The starting design was a 112-residue nanobody set against a helical face of Cmr5, a protein of bacterial type III-B CRISPR systems. Structures and binding effects described here were computed, and none should be taken as an experimental observation. Residues are numbered sequentially along each chain, not by an antibody convention.

Target: MATLEQRRARFALEKIDTVKGAGDKGKYKTQLLKLPARLHSNGLGQTVAFYLSAGSEKPEARICGWIEEWLRQRIDLQGRGLLGCIVGESAGEAAEATYRAASAEARALAVWLKRFAEAFIAGEGEQT

Starting design: EVQLVESGGGLVQAGGSLRLSCVASGIDIADVFLAWYRQPPGNERDWVATILDDFITYADSVKGRFTVSRDNAKNTLYLQMNSLEPEDTATYYCWDWFTEIWGQGTLVTVSS

Here is the predicted structure of the unmutated complex.
Amino acid sequence: MATLEQRRARFALEKIDTVKGAGDKGKYKTQLLKLPARLHSNGLGQTVAFYLSAGSEKPEARICGWIEEWLRQRIDLQGRGLLGCIVGESAGEAAEATYRAASAEARALAVWLKRFAEAFIAGEGEQT
Amino acid sequence: EVQLVESGGGLVQAGGSLRLSCVASGIDIADVFLAWYRQPPGNERDWVATILDDFITYADSVKGRFTVSRDNAKNTLYLQMNSLEPEDTATYYCWDWFTEIWGQGTLVTVSS
Repeated sequence: MATLEQRRARFALEKIDTVKGAGDKGKYKTQLLKLPARLHSNGLGQTVAFYLSAGSEKPEARICGWIEEWLRQRIDLQGRGLLGCIVGESAGEAAEATYRAASAEARALAVWLKRFAEAFIAGEGEQT
Repeated sequence: EVQLVESGGGLVQAGGSLRLSCVASGIDIADVFLAWYRQPPGNERDWVATILDDFITYADSVKGRFTVSRDNAKNTLYLQMNSLEPEDTATYYCWDWFTEIWGQGTLVTVSS
């Protein structure tokens, strides 16, 4: 029986596997290595907004898509996109609880994404 | 207590085959997230292959030559290595991503 941690790790592994042989794998590695710190320092909303500004074909936007896909499996986003849910106008307790849950799940996923990027994406992922 | 014990290493000629085993104890291998790593002499440990549930992925350097399999009844992970080359010479380790336990390793030497 798969635990939540196993399912989270499986999801992250599958996503890393799709990019570990790509021509732009180094760009993925750079962003994935930075992702946990960005979520910690800037929060989910600012991180998502930054990544989406890079363009839909860029690694940043693809990584944001992975986070949204995972969160839709874990949290009811009520038909909105991740950004719409984050910048949601409501001041209710439910909106704050949803944001906290999404932030916690995104951070937990990012830990596995970083671990797998370090382990499975060959080459240097550092630099700016 | 969780333990991983590798075996099956030895000396083999280039082009040959070898099968490594990783026997798990203290944990059900069906519930673990296992990987094979190798450490060539004087170098850092390199990832070889990973299995989680039915998902298996390989490093590019071994894809097509190495095969991972699992026998749940024997609580054992296998690494079948074919078409061995001298650069495959290394100590091979089994690793569990959840417990972060390493085995003690088994040496594979591929001679020309």

The binder's CDR3 covered a largely nonpolar patch. Its W97 lay against target W112, R115, F116, A119 and F120, with a backbone hydrogen bond to R115. Binder F98 touched target E5, Q6, A9 and W112, and binder E100 formed a salt bridge with R115. From CDR1, F33 rested on target A9, L13, W112 and F116, while D31 made a backbone hydrogen bond to target Q6.

CDR2 ran along the helix bearing target R10. Binder D53 and D54 paired with that arginine, L52 leaned on it and A9, and F55 stretched across R10, L13, E14 and D17. Binder T57 touched L13 and hydrogen-bonded to D17. Beyond the helix, target K20 took a backbone hydrogen bond from binder Y58 and, along with F120, met the framework's W47.

The first round combined F33Y and F98Y, and the variant was predicted to be less able to bind than its parent, the best design so far. Both phenylalanines had touched target A9 and W112. Tyrosine adds a hydroxyl that is costly to bury without a partner, which may have mattered here. However, no reliable placement emerged, and neither edit could be singled out. Both were dropped.

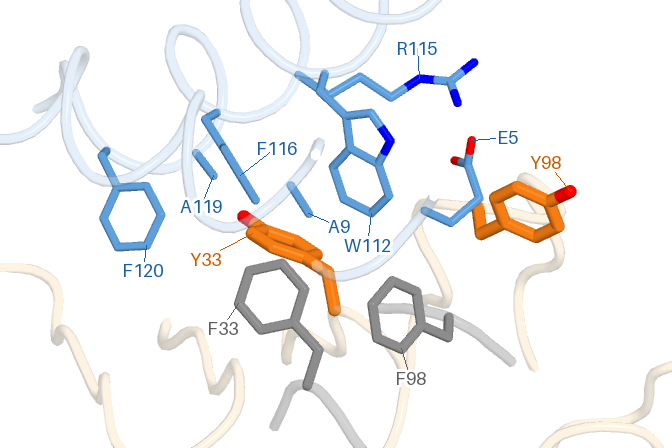
F33Y and F98Y near target E5, A9, W112 and F116, with old side chains in gray, new ones in orange and target residues in blue. The close-ups each come from a single predicted structure, whose polar contacts are dashed; a bond that most other predictions lack is treated as absent in the text.

With F33L and D53E introduced in the second round, predicted affinity rose. The smaller L33 kept contact with target W112 and F116 but gave up A9 and L13, while binder T50 gained contact with L13. E53, one methylene longer than aspartate, preserved the salt bridge to target R10. Leucine may have let the surfaces settle together, or glutamate may have reached the arginine more comfortably. The pair shared the credit and passed into the new parent.

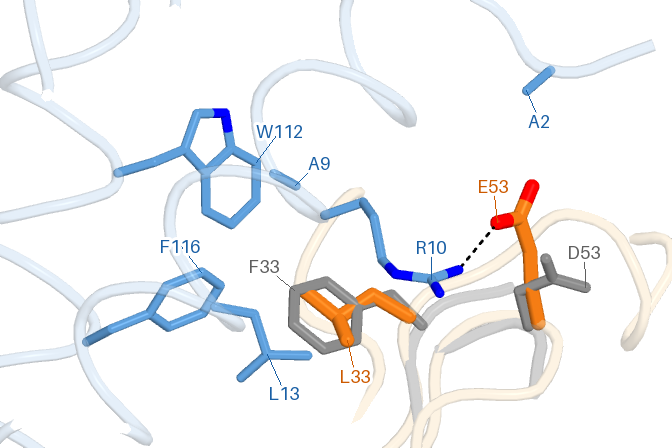
F33L and D53E with target A9, R10, L13, W112 and F116.

In the third round, the V32S variant was predicted to bind far more tightly than the parent. V32 had only grazed target Q6, and serine made no lasting contact with the target, so the contacts did not explain the gain. A small polar side chain might have suited the shape or exposure of CDR1 better than a branched, nonpolar one. S32 was carried forward.

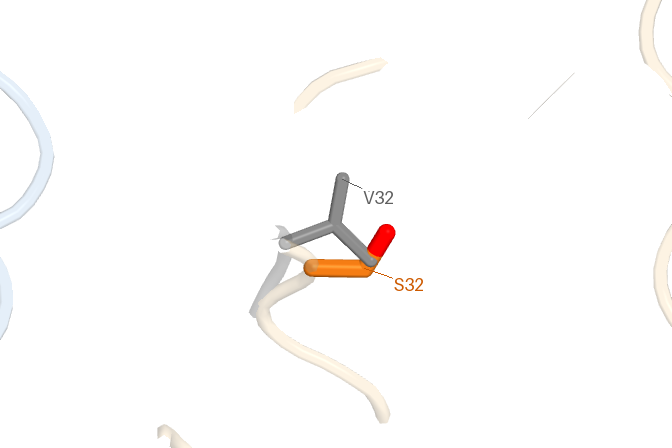
V32S, with no target residue near enough to be drawn.

L33A and W97F, in the fourth round, made modelled binding much weaker. Both shrank side chains that had met target W112 and F116, and W97 had also covered R115, A119 and F120. Removing so much nonpolar surface from one patch plausibly left it poorly filled, although the variant could not be positioned well enough to show this. The parent was kept.

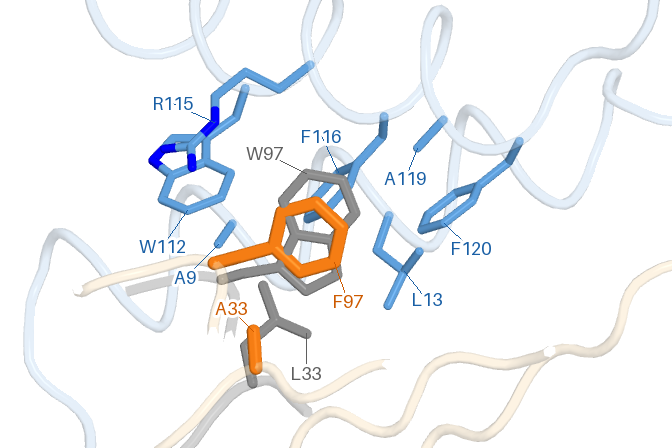
L33A and W97F beside target L13, W112, R115, F116 and F120.

The fifth round paired D28T with T99Q, which the prediction marked as probably tighter than the parent. Neither position held a persistent target contact before or after. One edit removed a negative charge from CDR1 and the other lengthened a polar side chain in CDR3, so any benefit was presumably indirect. Both joined the parent, their separate contributions unknown.

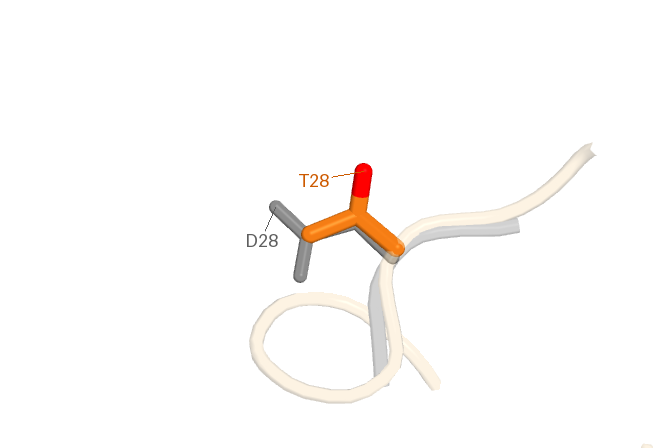
D28T, with no target residue within drawing range.

The sixth round's variant, L33M with F55P, was expected to be far less able to bind, and it was discarded. Methionine offered a more flexible chain where leucine had met target W112 and F116. Proline removed the ring lying across target R10, L13, E14 and D17, and would also have constrained the CDR2 backbone. It seemed the more disruptive edit, but there was no dependable bound structure to check.

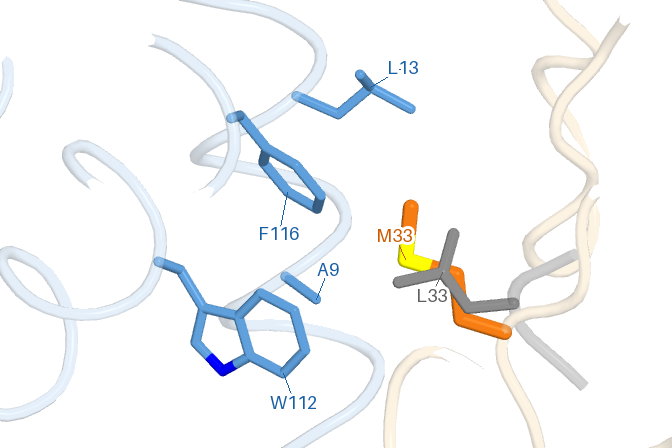
L33M among target A9, L13, W112 and F116.

With D54Y and F55Y introduced in the seventh round, computed affinity fell sharply. The first edit removed a carboxylate that had paired with target R10, and the second added a hydroxyl to the ring beside target E14 and D17. Losing the salt bridge while adding bulk was a plausible cause, though the new contacts could not be established. Neither edit was retained.

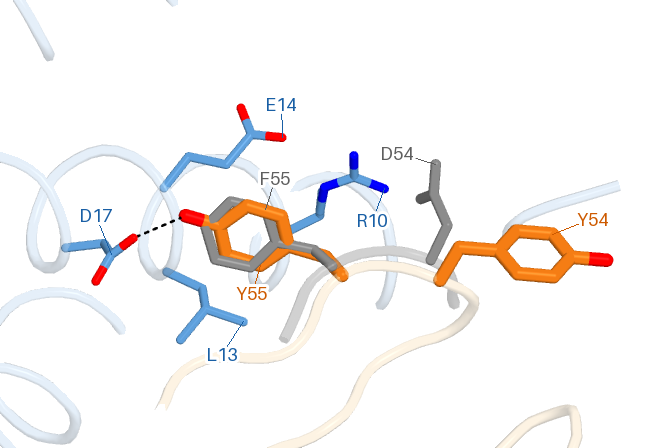
D54Y and F55Y along target R10, L13, E14 and D17.

In the eighth round, the variant carrying E53D and F55L was predicted to bind much less tightly than the parent, and it was set aside. Aspartate at 53 had already reached target R10 in the starting design, so suspicion fell more on replacing the broad ring at 55 with leucine. That remained an inference, since the binding geometry was unresolved.

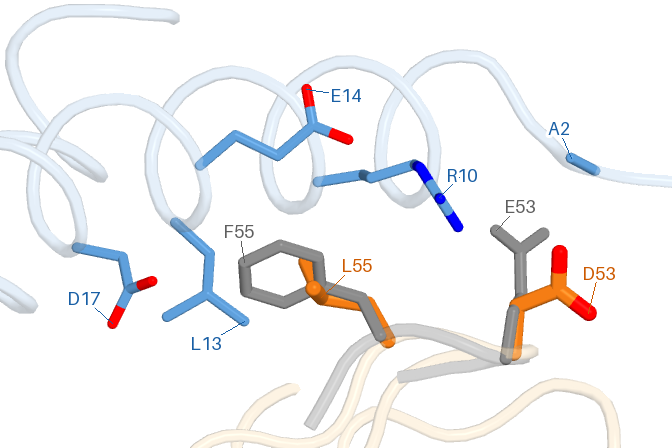
E53D and F55L near target R10, L13, E14 and D17.

D31N and L33I, in the ninth round, made predicted binding weaker. N31 kept the backbone hydrogen bond to target Q6. I33 still touched target W112 but lost F116, and binder F98 came away from target A9. Isoleucine branches closer to the backbone than leucine and may have fitted this space less well, though the lost charge at 31 could also have contributed. The parent stood.

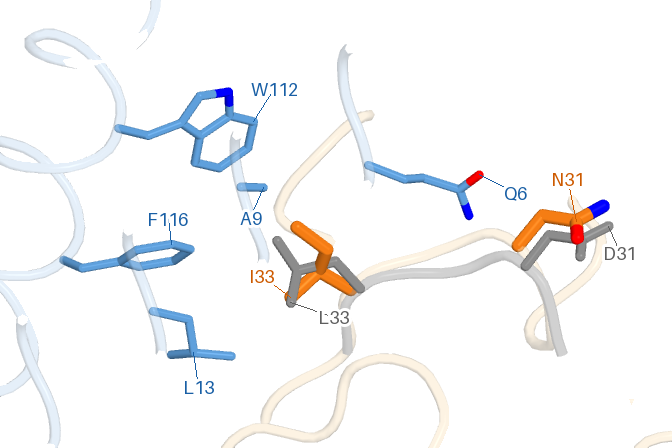
D31N and L33I with target Q6, A9, L13, W112 and F116.

The tenth round brought I29V and W97F, judged by the prediction to be probably looser than the parent. Position 29 had no regular contact with the target in either form. F97 retained target W112, F116 and F120 and the backbone hydrogen bond to R115, but no longer lay against R115 or A119. The smaller ring offered the more visible explanation, although this pairing could not prove it. Both edits were left behind.

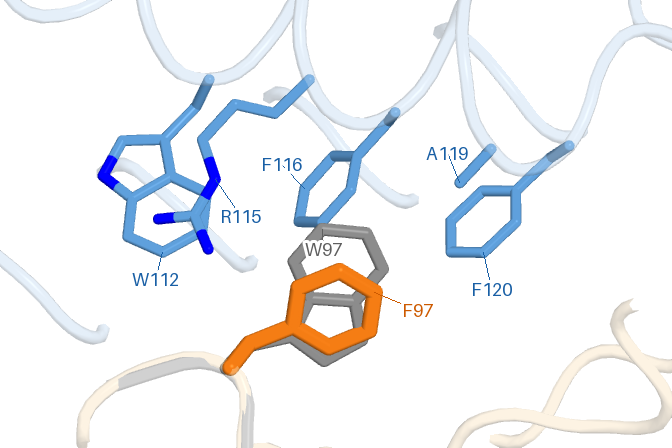
W97F against target W112, R115, F116, A119 and F120.

F55L alone, in the eleventh round, was predicted to leave the binder far less able to bind. Of the stretch phenylalanine had covered, leucine reached only target L13. Other contacts went too: binder W47 with target K20, T50 with L13, and the hydrogen bond from T57 to D17. Binder K63 also came close to the similarly charged K20. The ring apparently helped seat the surrounding surface, and its loss could have accounted for the eighth round as well. F55 stayed.

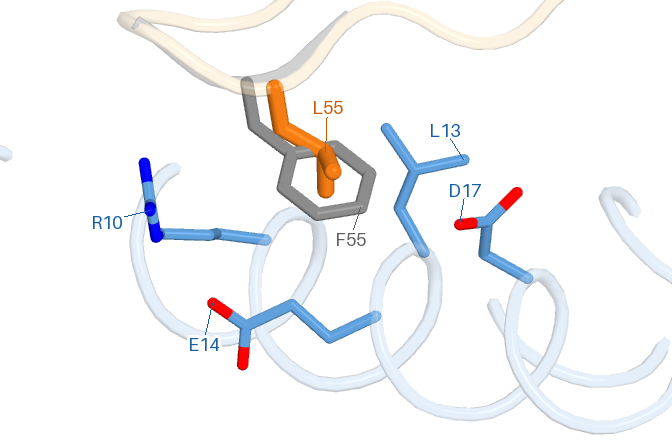
F55L facing target R10, L13, E14 and D17.

With F55Y introduced by itself in the twelfth round, modelled affinity fell, though less steeply than with leucine. Tyrosine still lay on target R10, L13 and E14, and its contact with D17 became a hydrogen bond. Binder K63 again approached target K20. A new hydrogen bond need not be a gain, because both partners must give up water to form it, and here it evidently did not repay its costs. The edit was rejected.

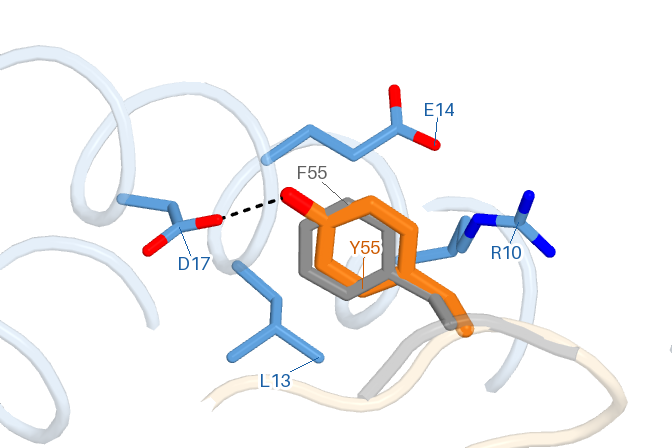
F55Y alongside target R10, L13, E14 and D17.

In the thirteenth round, the Y58Q variant was predicted to bind about as tightly as the parent. The backbone hydrogen bond to target K20 survived, as main-chain interactions often do when a side chain changes. The ring at 58 therefore seemed to contribute little. With no gain on offer, the parent kept tyrosine.

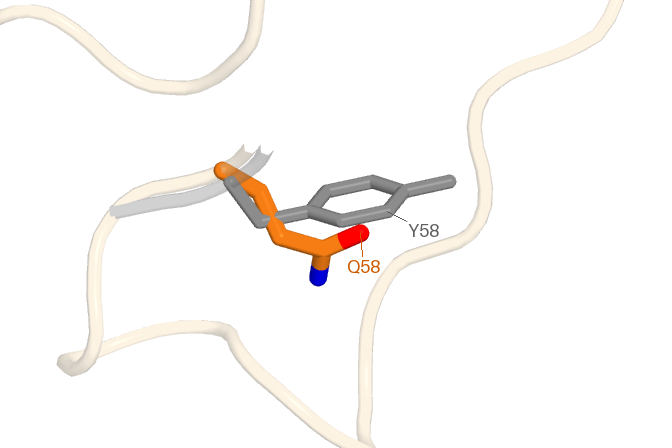
Y58Q, with no target residue close enough to appear.

D31H and F55Y, in the fourteenth round, made computed binding weaker, and neither was adopted. H31 preserved the backbone hydrogen bond to target Q6, while Y55 again lay on R10, L13 and E14 and hydrogen-bonded to D17. Because F55Y had produced a comparable decline alone, histidine could not be blamed, but it clearly brought no rescue.

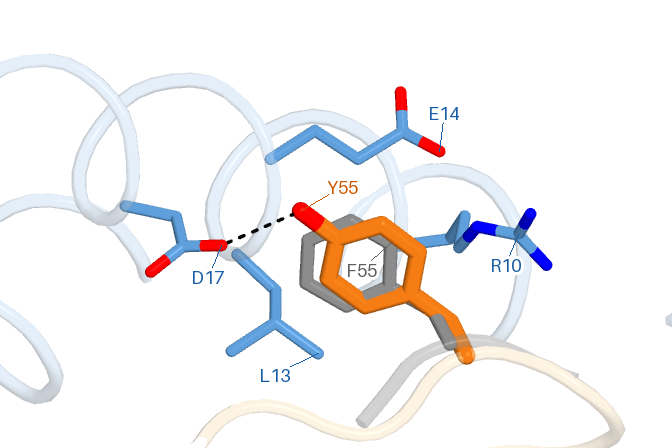
F55Y shown with target R10, L13, E14 and D17.

The fifteenth round combined L33F and L52Y, which the prediction rated as probably much looser than the parent. Phenylalanine returned to the position facing target W112 and F116, while tyrosine replaced the leucine against A9 and R10. Two larger side chains may have crowded the helix. The starting design had accommodated F33, which cast more suspicion on Y52, but no trustworthy arrangement was found. Both leucines remained.

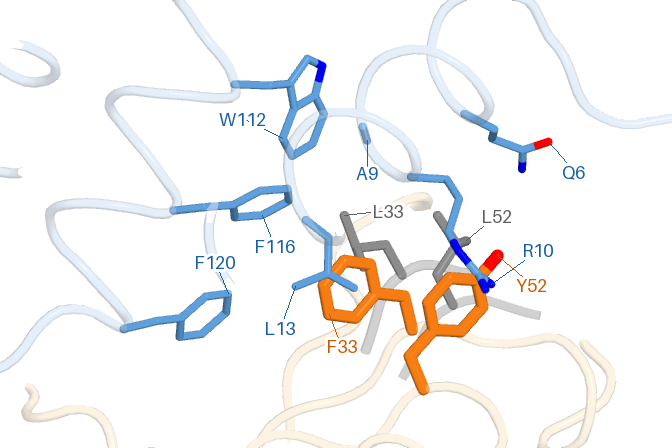
L33F and L52Y amid target A9, R10, L13, W112 and F116.

The sixteenth round's variant, L33V with F55K, was expected to be much less able to bind. Valine shortened the side chain reaching toward target W112 and F116. Lysine might have paired with target E14 or D17, but it lacked the flat ring and put a positive charge near R10. The binder's position was too uncertain to separate these effects, and the parent was unchanged.

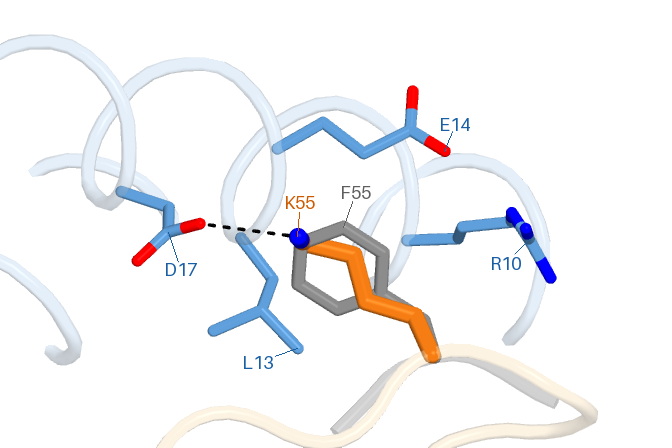
F55K next to target R10, L13, E14 and D17.

With W97F introduced alone in the seventeenth round, predicted affinity fell. As in the tenth round, phenylalanine held target W112, F116 and F120 and the backbone hydrogen bond, but its ring missed R115 and A119. A salt bridge that the parent made between binder D60 and target K20 also disappeared. The edit was thus unfavorable in its own right, probably because tryptophan's larger ring system spanned more of the patch. W97 was kept.

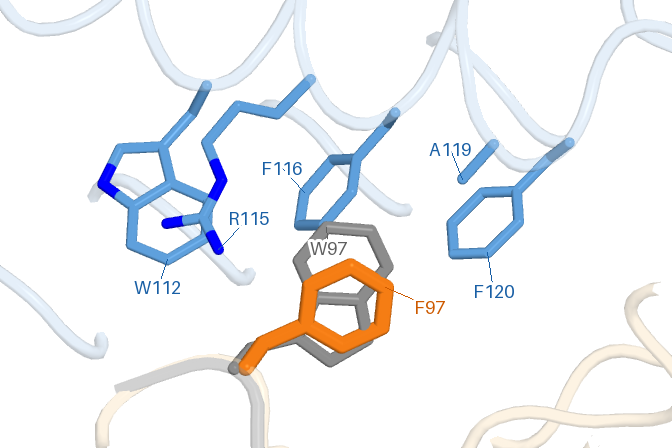
W97F beside target W112, R115, F116, A119 and F120.

The best design overall was the parent established in the fifth round, carrying D28T, V32S, F33L, D53E and T99Q. It was predicted to bind far better than the start, with moderate confidence in the modelled interface.

Final design: EVQLVESGGGLVQAGGSLRLSCVASGITIADSLLAWYRQPPGNERDWVATILEDFITYADSVKGRFTVSRDNAKNTLYLQMNSLEPEDTATYYCWDWFQEIWGQGTLVTVSS

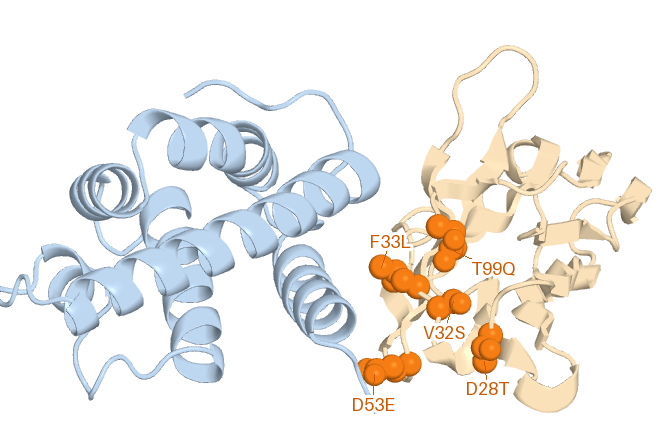
The whole final complex, with the target in pale blue, the binder in pale orange and side chains that differ from the start as orange spheres.

For this face of Cmr5, the predictions favored two broad aromatic side chains on the binder: tryptophan at 97 over the target's W112 to F120 patch, and phenylalanine at 55 across R10, L13, E14 and D17. Single edits argued against a smaller ring at 97 and against leucine or tyrosine at 55. Leucine at 33, facing target W112 and F116, belonged to the best combination, although that position was never edited alone. The same caution applied to L52 and F98, which covered target A9.

Around this core, the favored design matched the target's positive charges with acids: E53 and D54 for R10, E100 for R115, and D60 for K20. Variants that put tyrosine at 52 or 54 were strongly disfavored, though each carried a second edit. Positions 31 and 58 kept their backbone hydrogen bonds through substitution, and 58 accepted glutamine without apparent cost. Away from direct contact, the predictions strongly favored serine over valine at 32, and also favored T28 and Q99 as a pair. Overall, they favored keeping the large contacting rings and charge pairs intact while adjusting the loop residues around them.